# Varying a minibinder against an Enterobacterales acetyltransferase

Our target is an acetyltransferase from Enterobacterales.

Target sequence: MIRLSSPADTPAIMLLWLKSTLAAHPFIEESYWYESAAMVREEFLPKAVTWVSCDAAGEIEGFISVLNKQFIGALFIKETLYGQGVAQRLMQQAKESFPLLLFEVYQQNHRAVAFYRKEGFLVVNETVHPGTSLPTWVLRWQKPFAS

Starting binder sequence: SFFFHNANGGLDFLMLASHRVRHYRPQGLSEEIERLHREAIRLYREGSPEAQRRYIRVIRRLFRELASR

Structure prediction before any mutation:
């Protein structure tokens, strides 16, 4: 089930983000991520529109966060649920809510690029991550004109 | 497993902030936003434990300033 997040969801969202981030970045000192948690909780989440996917027991399976009504800042799902349509359902909710969505992604992240392209995003700019110097794409989805 | 993460775990504030800076720069950005952006990049690249703590403070201020737009 997809619904808007509430303040009560914040601990579960933070846990999902932290677990996923630590697993994906064994080469970065863990203290970096723990120190970043306050910014996620206090600056990012309060300023985002966030939908959560919940299982039948009400436990959070994933979330999508949109900043400034257009920029996808986060899309996370439990690893055990990859390939089960959770990410697509979260994305569909964002597409129903906003006429234009933007996302920036490393070009080498082929799986993410493939997902966004399958979701109808097109490359509209090519940039470089200022910290890592790795190349990125800016991807845009625009709601189709009603026919 | 990392399908929807970037190099900094999917909530890559430097990437997010830099996208917003590039978007708004043609319309005019304050000198403070430009300064904070440069400092955040410098601290990110330095990467020492002290730089990481300072980076968090700087990027938090930058994100807040950009979010008010």
């Amino acid at each position: 089930m997809i619904r808007l997040s509430s303040p009560a969801d914040t601990p579960a969202i933070m846990l999902l983000w932290l677990k996923s981030t630590l697993a994906a970045h064994p080469f970065i000192e863990e203290s970096y991520w723990y120190e970043s948690a306050a910014m996620v909780r206090e600056e990012f989440l309060p300023k985002a529109v966030t939908w959560v996917s919940c299982d039948a027991a009400g436990e959070i399976e994933g979330f999508i966060s949109v900043l400034n009504k257009q920029f996808i800042g986060a899309l996370f799902i439990k690893e055990t649920l990859y390939g089960q349509g959770v990410a697509q359902r979260l994305m569909q909710q964002a597409k129903e809510s906003f006429p234009l969505l933007l996302f920036e992604v490393y070009q080498q992240n082929h799986r993410a690029v493939a997902f966004y392209r399958k979701e109808g995003f097109l490359v509209v700019n090519e940039t470089v991550h200022p910290g890592t110097s790795l190349p990125t794409w800016v991807l845009r989805w625009q709601k189709p004109f009603a026919s | 497993s990392f399908f929807f993460h970037n190099a900094n775990g999917g909530l890559d504030f430097l990437m997010l902030a830099s996208h917003r800076v590039r978007h708004y720069r043609p319309q005019g950005l304050s000198e403070e936003i430009e300064r904070l952006h440069r400092e955040a990049i410098r601290l990110y690249r330095e990467g020492s434990p002290e730089a990481q703590r300072r980076y968090i403070r700087v990027i938090r201020r930058l994100f807040r300033e950009l979010a008010s737009r």

Every structure and every effect on binding that I describe is a computed prediction, not a measurement.

## The binder's helices and the loop before helix 2

We begin with M15H, Y44H and R60L. In the starting binder, our first parent, M15 lies against target E104, Y106 and H129, Y44 meets target G131 and T132, and R60 forms salt bridges with target E42 and E43. The variant is predicted to bind far less strongly than the parent. It has no reliable placement on the target. Leucine cannot keep those salt bridges, but any of the substitutions could contribute.

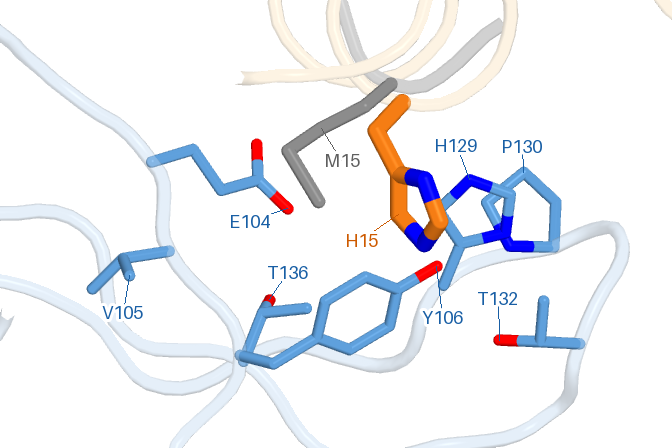
M15H is overlaid on the parent's pose near target E104, Y106 and H129, with the old side chain gray, the new one orange and target residues blue. Here and below, any dashes link polar atoms that lie close in one sampled model; only those that persist from model to model count as bonds in the text.

Next come I59L, R61K and E65L in helix 4, where only I59 has a steady partner, target M39. In simulations of the complex, this design is predicted to bind much less favorably than the parent. No dependable pose emerges, so contacts cannot tell us why.

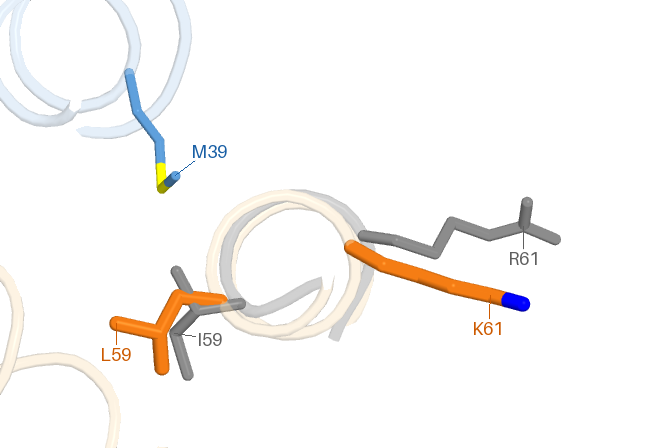
I59L and R61K are shown with target M39.

Now take H5R, I56L and R69L. H5 touches target A24, I56 touches target E35, and R69 has no lasting contact. Here the substitutions raise predicted binding, and this design becomes the parent. R5 only grazes the target and L69 stays free, while L56 reaches target Y32, E35 and S36. Leucine may fit that target helix better, though its effect is not isolated.

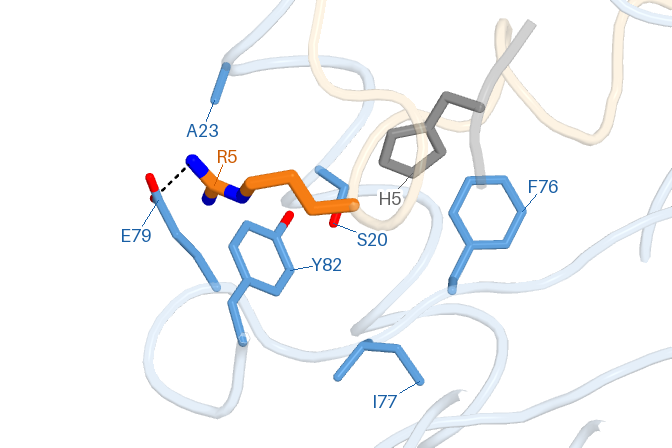
H5R is shown near target S20, A23 and F76, with the old binder overlaid on the new pose.

L11D puts a charge where a loop leucine rests among target W17, V40, F44, A74 and F76. Per the model, binding moves upward, and we carry D11 forward. The binder shifts, and D11 makes a hydrogen bond to target Y106 and a backbone hydrogen bond to target H129. Binder M15 and H19 also gain packing, while some other contacts lapse. The new polar bonds and altered seating plausibly outweigh the lost hydrophobic contact.

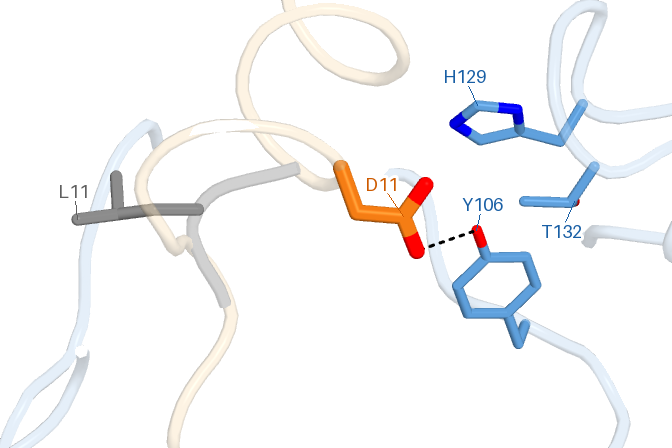
L11D is shown with target Y106, H129 and T132, with the old binder overlaid on the new pose.

## Helix 2 and its neighbors

Consider F4H, A7S and H19F. F4 contacts target A87 and F115, A7 has no steady partner, and H19 sits against target F71, L102, F103, E104 and V138. Predicted binding is greatly diminished. The pose is uncertain. Histidine may suit a site mixing hydrophobic residues with an acid better than phenylalanine does, but the other substitutions cloud that reading.

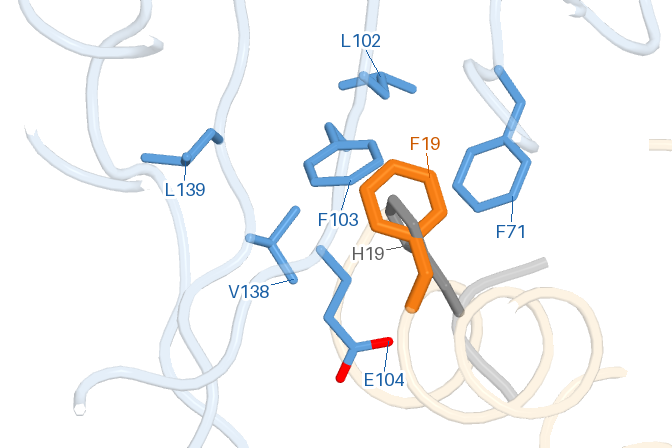
H19F is shown among target F71, L102, F103, E104 and V138.

The next design combines M15A, L56F and F63L. M15 spans target E104, V105, Y106 and H129, L56 meets target Y32 and E35, and F63 meets target M39. When this design is modeled, the complex is strongly destabilized. The binder moves, A15 and L63 keep only glancing contacts, and H19 loses target F103 and E104. F56 spreads further along the target helix, but perhaps cannot make up for the smaller side chains elsewhere.

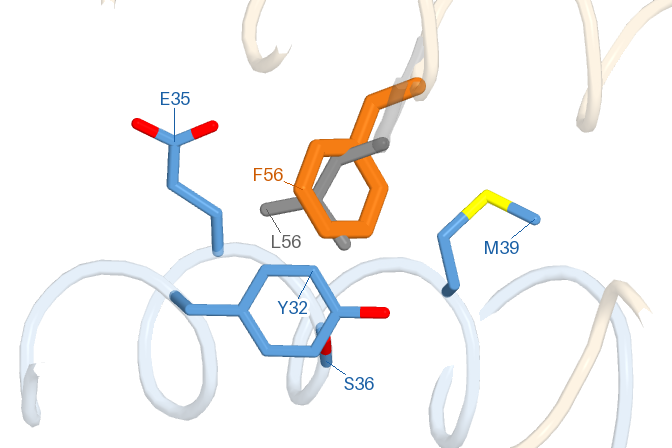
L56F is shown beside target Y32, E35, S36 and M39.

What about F2N and L14Q? F2 touches target S20, and L14 rests on target H129 and P130. The variant is expected to bind far more weakly than the parent. The model cannot place it reliably. One possibility is that polar glutamine covers those target rings less well than leucine.

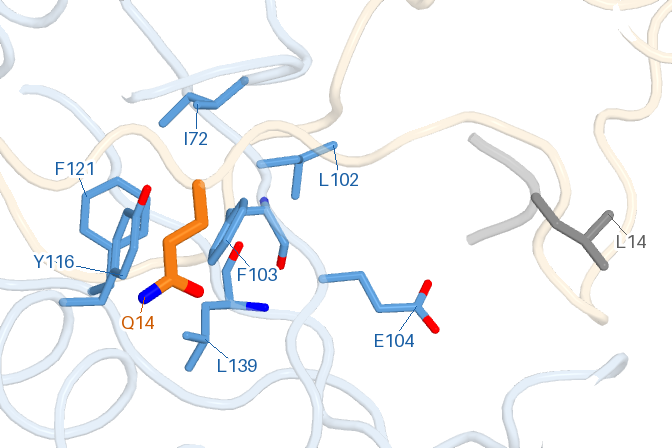
L14Q is overlaid on the parent's pose, with target I72, L102, F103 and E104 among the residues drawn.

Then we have F13W, L14P and R45H. F13 contacts target M39 and V40, L14 contacts target H129 and P130, and R45 hydrogen-bonds to the backbone of target P130. In simulations, this design's computed binding is much less favorable. Its placement is unresolved. Proline lacks the backbone NH that helices use for hydrogen bonding, so it may distort helix 2, though we cannot single it out.

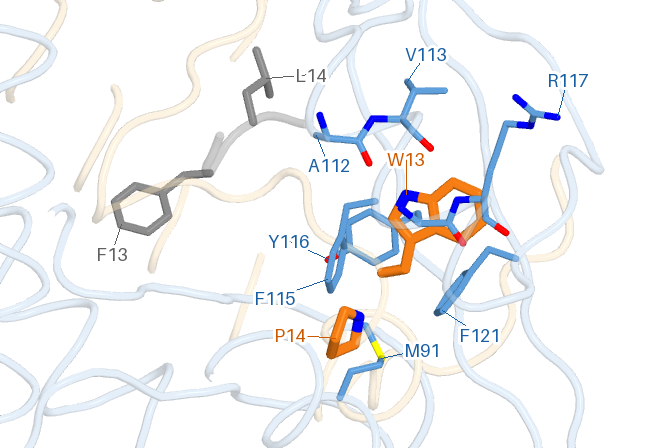
F13W and L14P are overlaid on the parent's pose, with target M91, F115, Y116 and F121 among the residues drawn.

Now for S1G, F13M and R20D. S1 brushes target E79 and Y82, and F13 lies on target M39 and V40. R20 leans on target L67 and F71 and hydrogen-bonds to target N68. Here the substitutions sharply lower predicted binding. With no trustworthy pose, the lost aromatic ring and the reversed charge remain only candidate explanations.

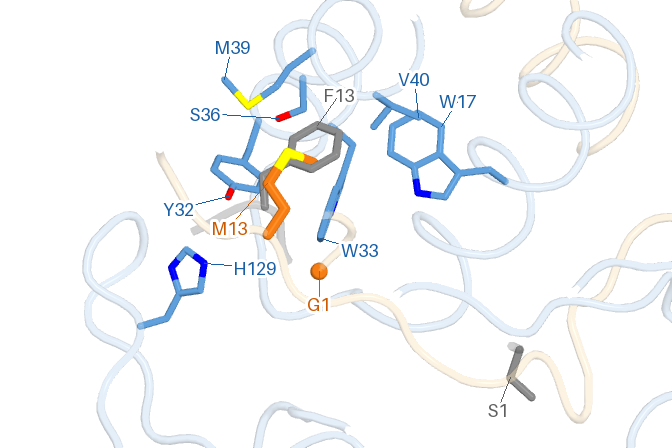
F13M and S1G are shown with target W17, S36, M39 and V40.

M15L alone changes the side chain lying across target E104, V105, Y106 and H129. Per the model, binding moves neither clearly up nor down, so the parent stays. L15 retains target E104 and H129, and binder G9 gains a backbone hydrogen bond to target H25. Leucine seems to supply enough bulk here, where alanine may not.

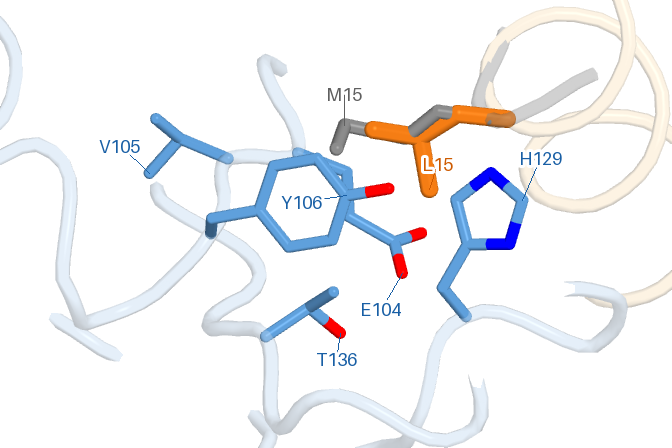
M15L is shown against target E104, V105, Y106 and H129.

## The binder's N-terminal segment

S1K replaces a serine that only skims target E79 and Y82. Predicted binding is essentially unaffected, and we keep the parent. K1 just brushes target Y82 and R111, and binder F3 loses its packing against target Y82. This terminus is probably too loosely engaged to matter much.

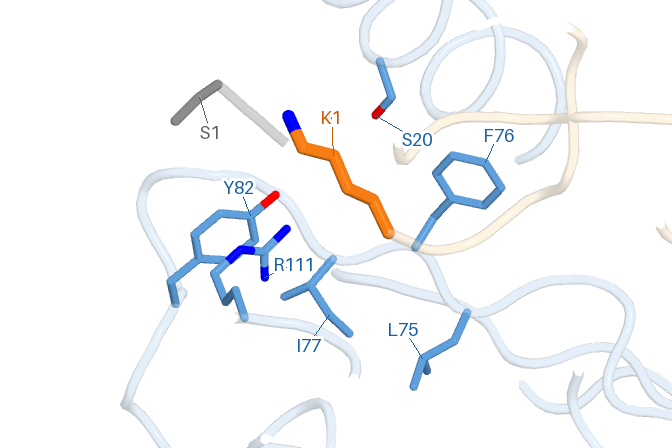
S1K is shown near target Y82 and R111, with the old binder overlaid on the new pose.

With F3S, we change a residue that lies against target Y82 and R111 and makes a backbone hydrogen bond to that tyrosine. The modeled complex is about as stable as before, and the parent stands. S3 keeps only a faint contact with target Y82, suggesting that the ring contributes little.

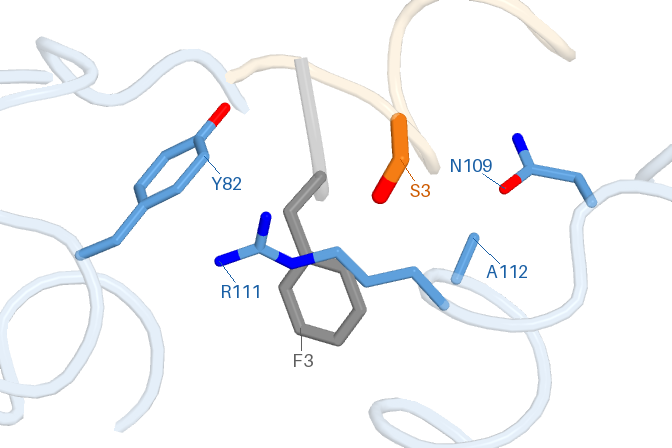
F3S is shown with target Y82 and R111.

N8F replaces a loop asparagine that touches and hydrogen-bonds to target H25. The variant is predicted to bind about as strongly as the parent, which we retain. The pose changes, and F8 settles against target L75 and Y82. New packing may roughly repay the lost hydrogen bond.

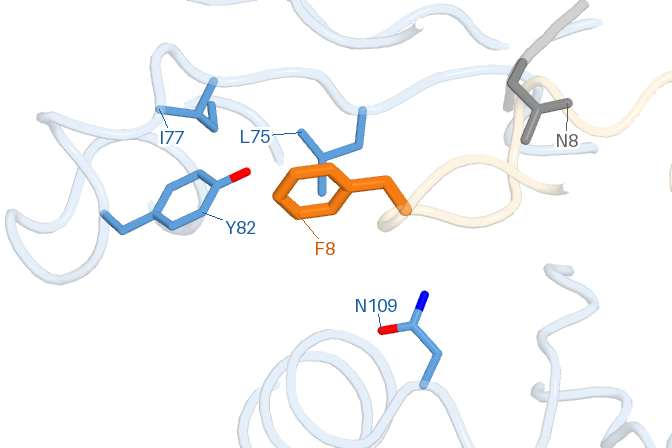
N8F is shown near target L75 and Y82, with the old binder overlaid on the new pose.

## Around the edges of the interface

Take R20M with A67L. R20 contacts target L67, N68 and F71, while A67 touches target K47. In simulations, this design is predicted to bind more favorably, and it becomes the parent. M20 keeps target F71, and the binder's new L67 reaches target F44, K47 and L67. As the pose shifts, a few contacts lapse, but binder F13 gains target F44 and binder S68 hydrogen-bonds to target K47. Wider hydrophobic coverage is a likely reason, though neither substitution is tested alone.

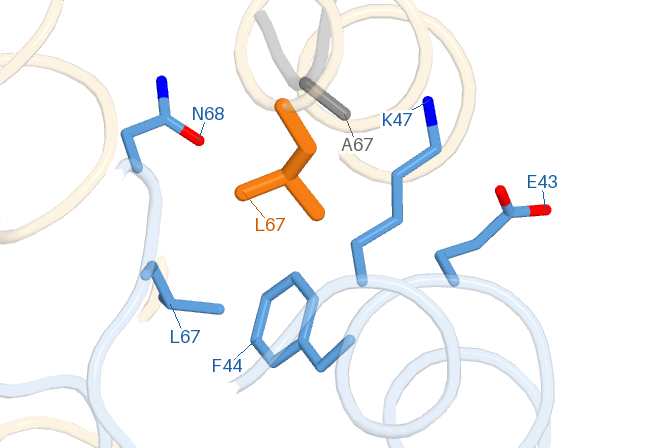
A67L is shown among target F44, K47 and L67.

Next are F4Y and A7I. In this parent, F4 has no lasting contact and A7 grazes target L75. Here the substitutions keep predicted binding about steady, and neither is carried forward. The binder shifts and I7 meets target Y82 and R111, while Y4 remains unengaged. Extra packing on this patch appears to be worth little.

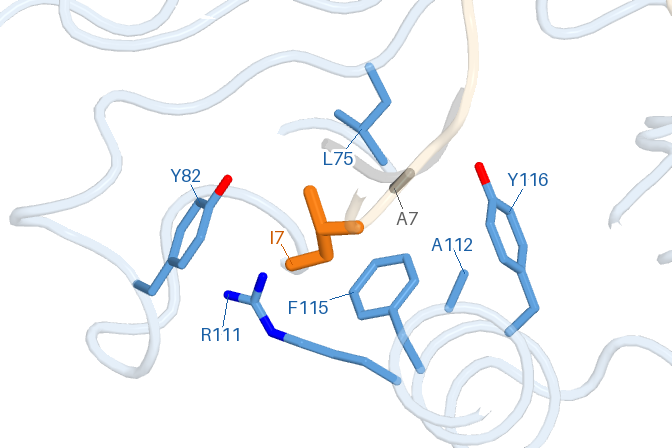
A7I is shown with target L75, Y82 and R111.

Now consider R22A, I41E and Y44R. R22 forms a salt bridge with target E104 and touches target T127. I41 rests on target P130, and Y44 covers target H129, G131 and T132. Per the model, binding moves steeply downward. A22 and E41 have no steady partners, and R44 reaches only target P130. In the shifted pose, binder F13 loses target V40 and F44, and binder L14 loses target P130. Removing the salt bridge and putting charges against this loop may both contribute to the predicted loss.

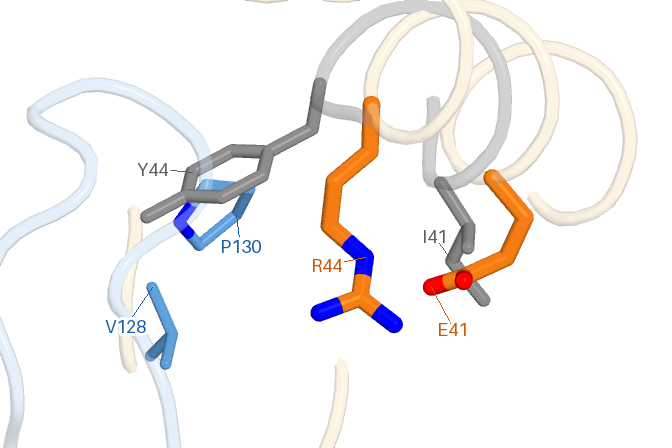
Y44R and I41E are shown with target V128 and P130, with the old binder overlaid on the new pose.

## The whole interface

The best design overall carries H5R, L11D, R20M, I56L, A67L and R69L. It is predicted to bind far better than the start, with a confidently modeled interface.

Its sequence is: SFFFRNANGGDDFLMLASHMVRHYRPQGLSEEIERLHREAIRLYREGSPEAQRRYLRVIRRLFRELLSL

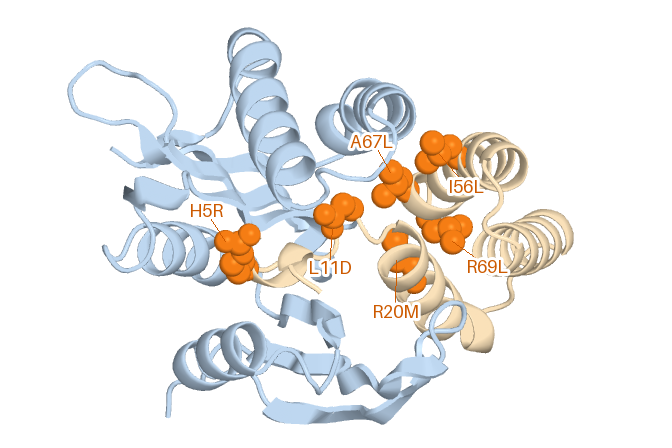
The final complex shows the target in pale blue and the binder in pale orange, with side chains that differ from the start as orange spheres.

So what does this target want? Along binder helix 2, the predictions favor an aromatic F13 against target M39, V40 and F44, a nonpolar L14 on target H129 and P130, and methionine or leucine at 15. Binder H19 and M20 cover target F71, and R22 pairs with target E104. From helix 3, I41, Y44 and R45 hold the target loop around P130. Most of these preferences are inferred from grouped substitutions.

Aspartate over leucine at binder position 11 is the one predicted gain traced to a single substitution. In the final pose, however, it is binder D12 that hydrogen-bonds to target Y106 and H129, so the lesson may be to keep this loop polar and acidic.

On helix 4, the predictions favor hydrophobic side chains at 56, 59, 63 and 67 along target Y32, M39 and F44, with binder R60 and R64 answering the acidic patch at target E42 and E43. Changes confined to binder positions 1, 3, 4, 7 and 8 make little computed difference. The predictions argue against combinations that shrink the main packing residues, put proline in helix 2, remove the salt bridges, or swap the nonpolar cover of target P130 for polar or charged side chains.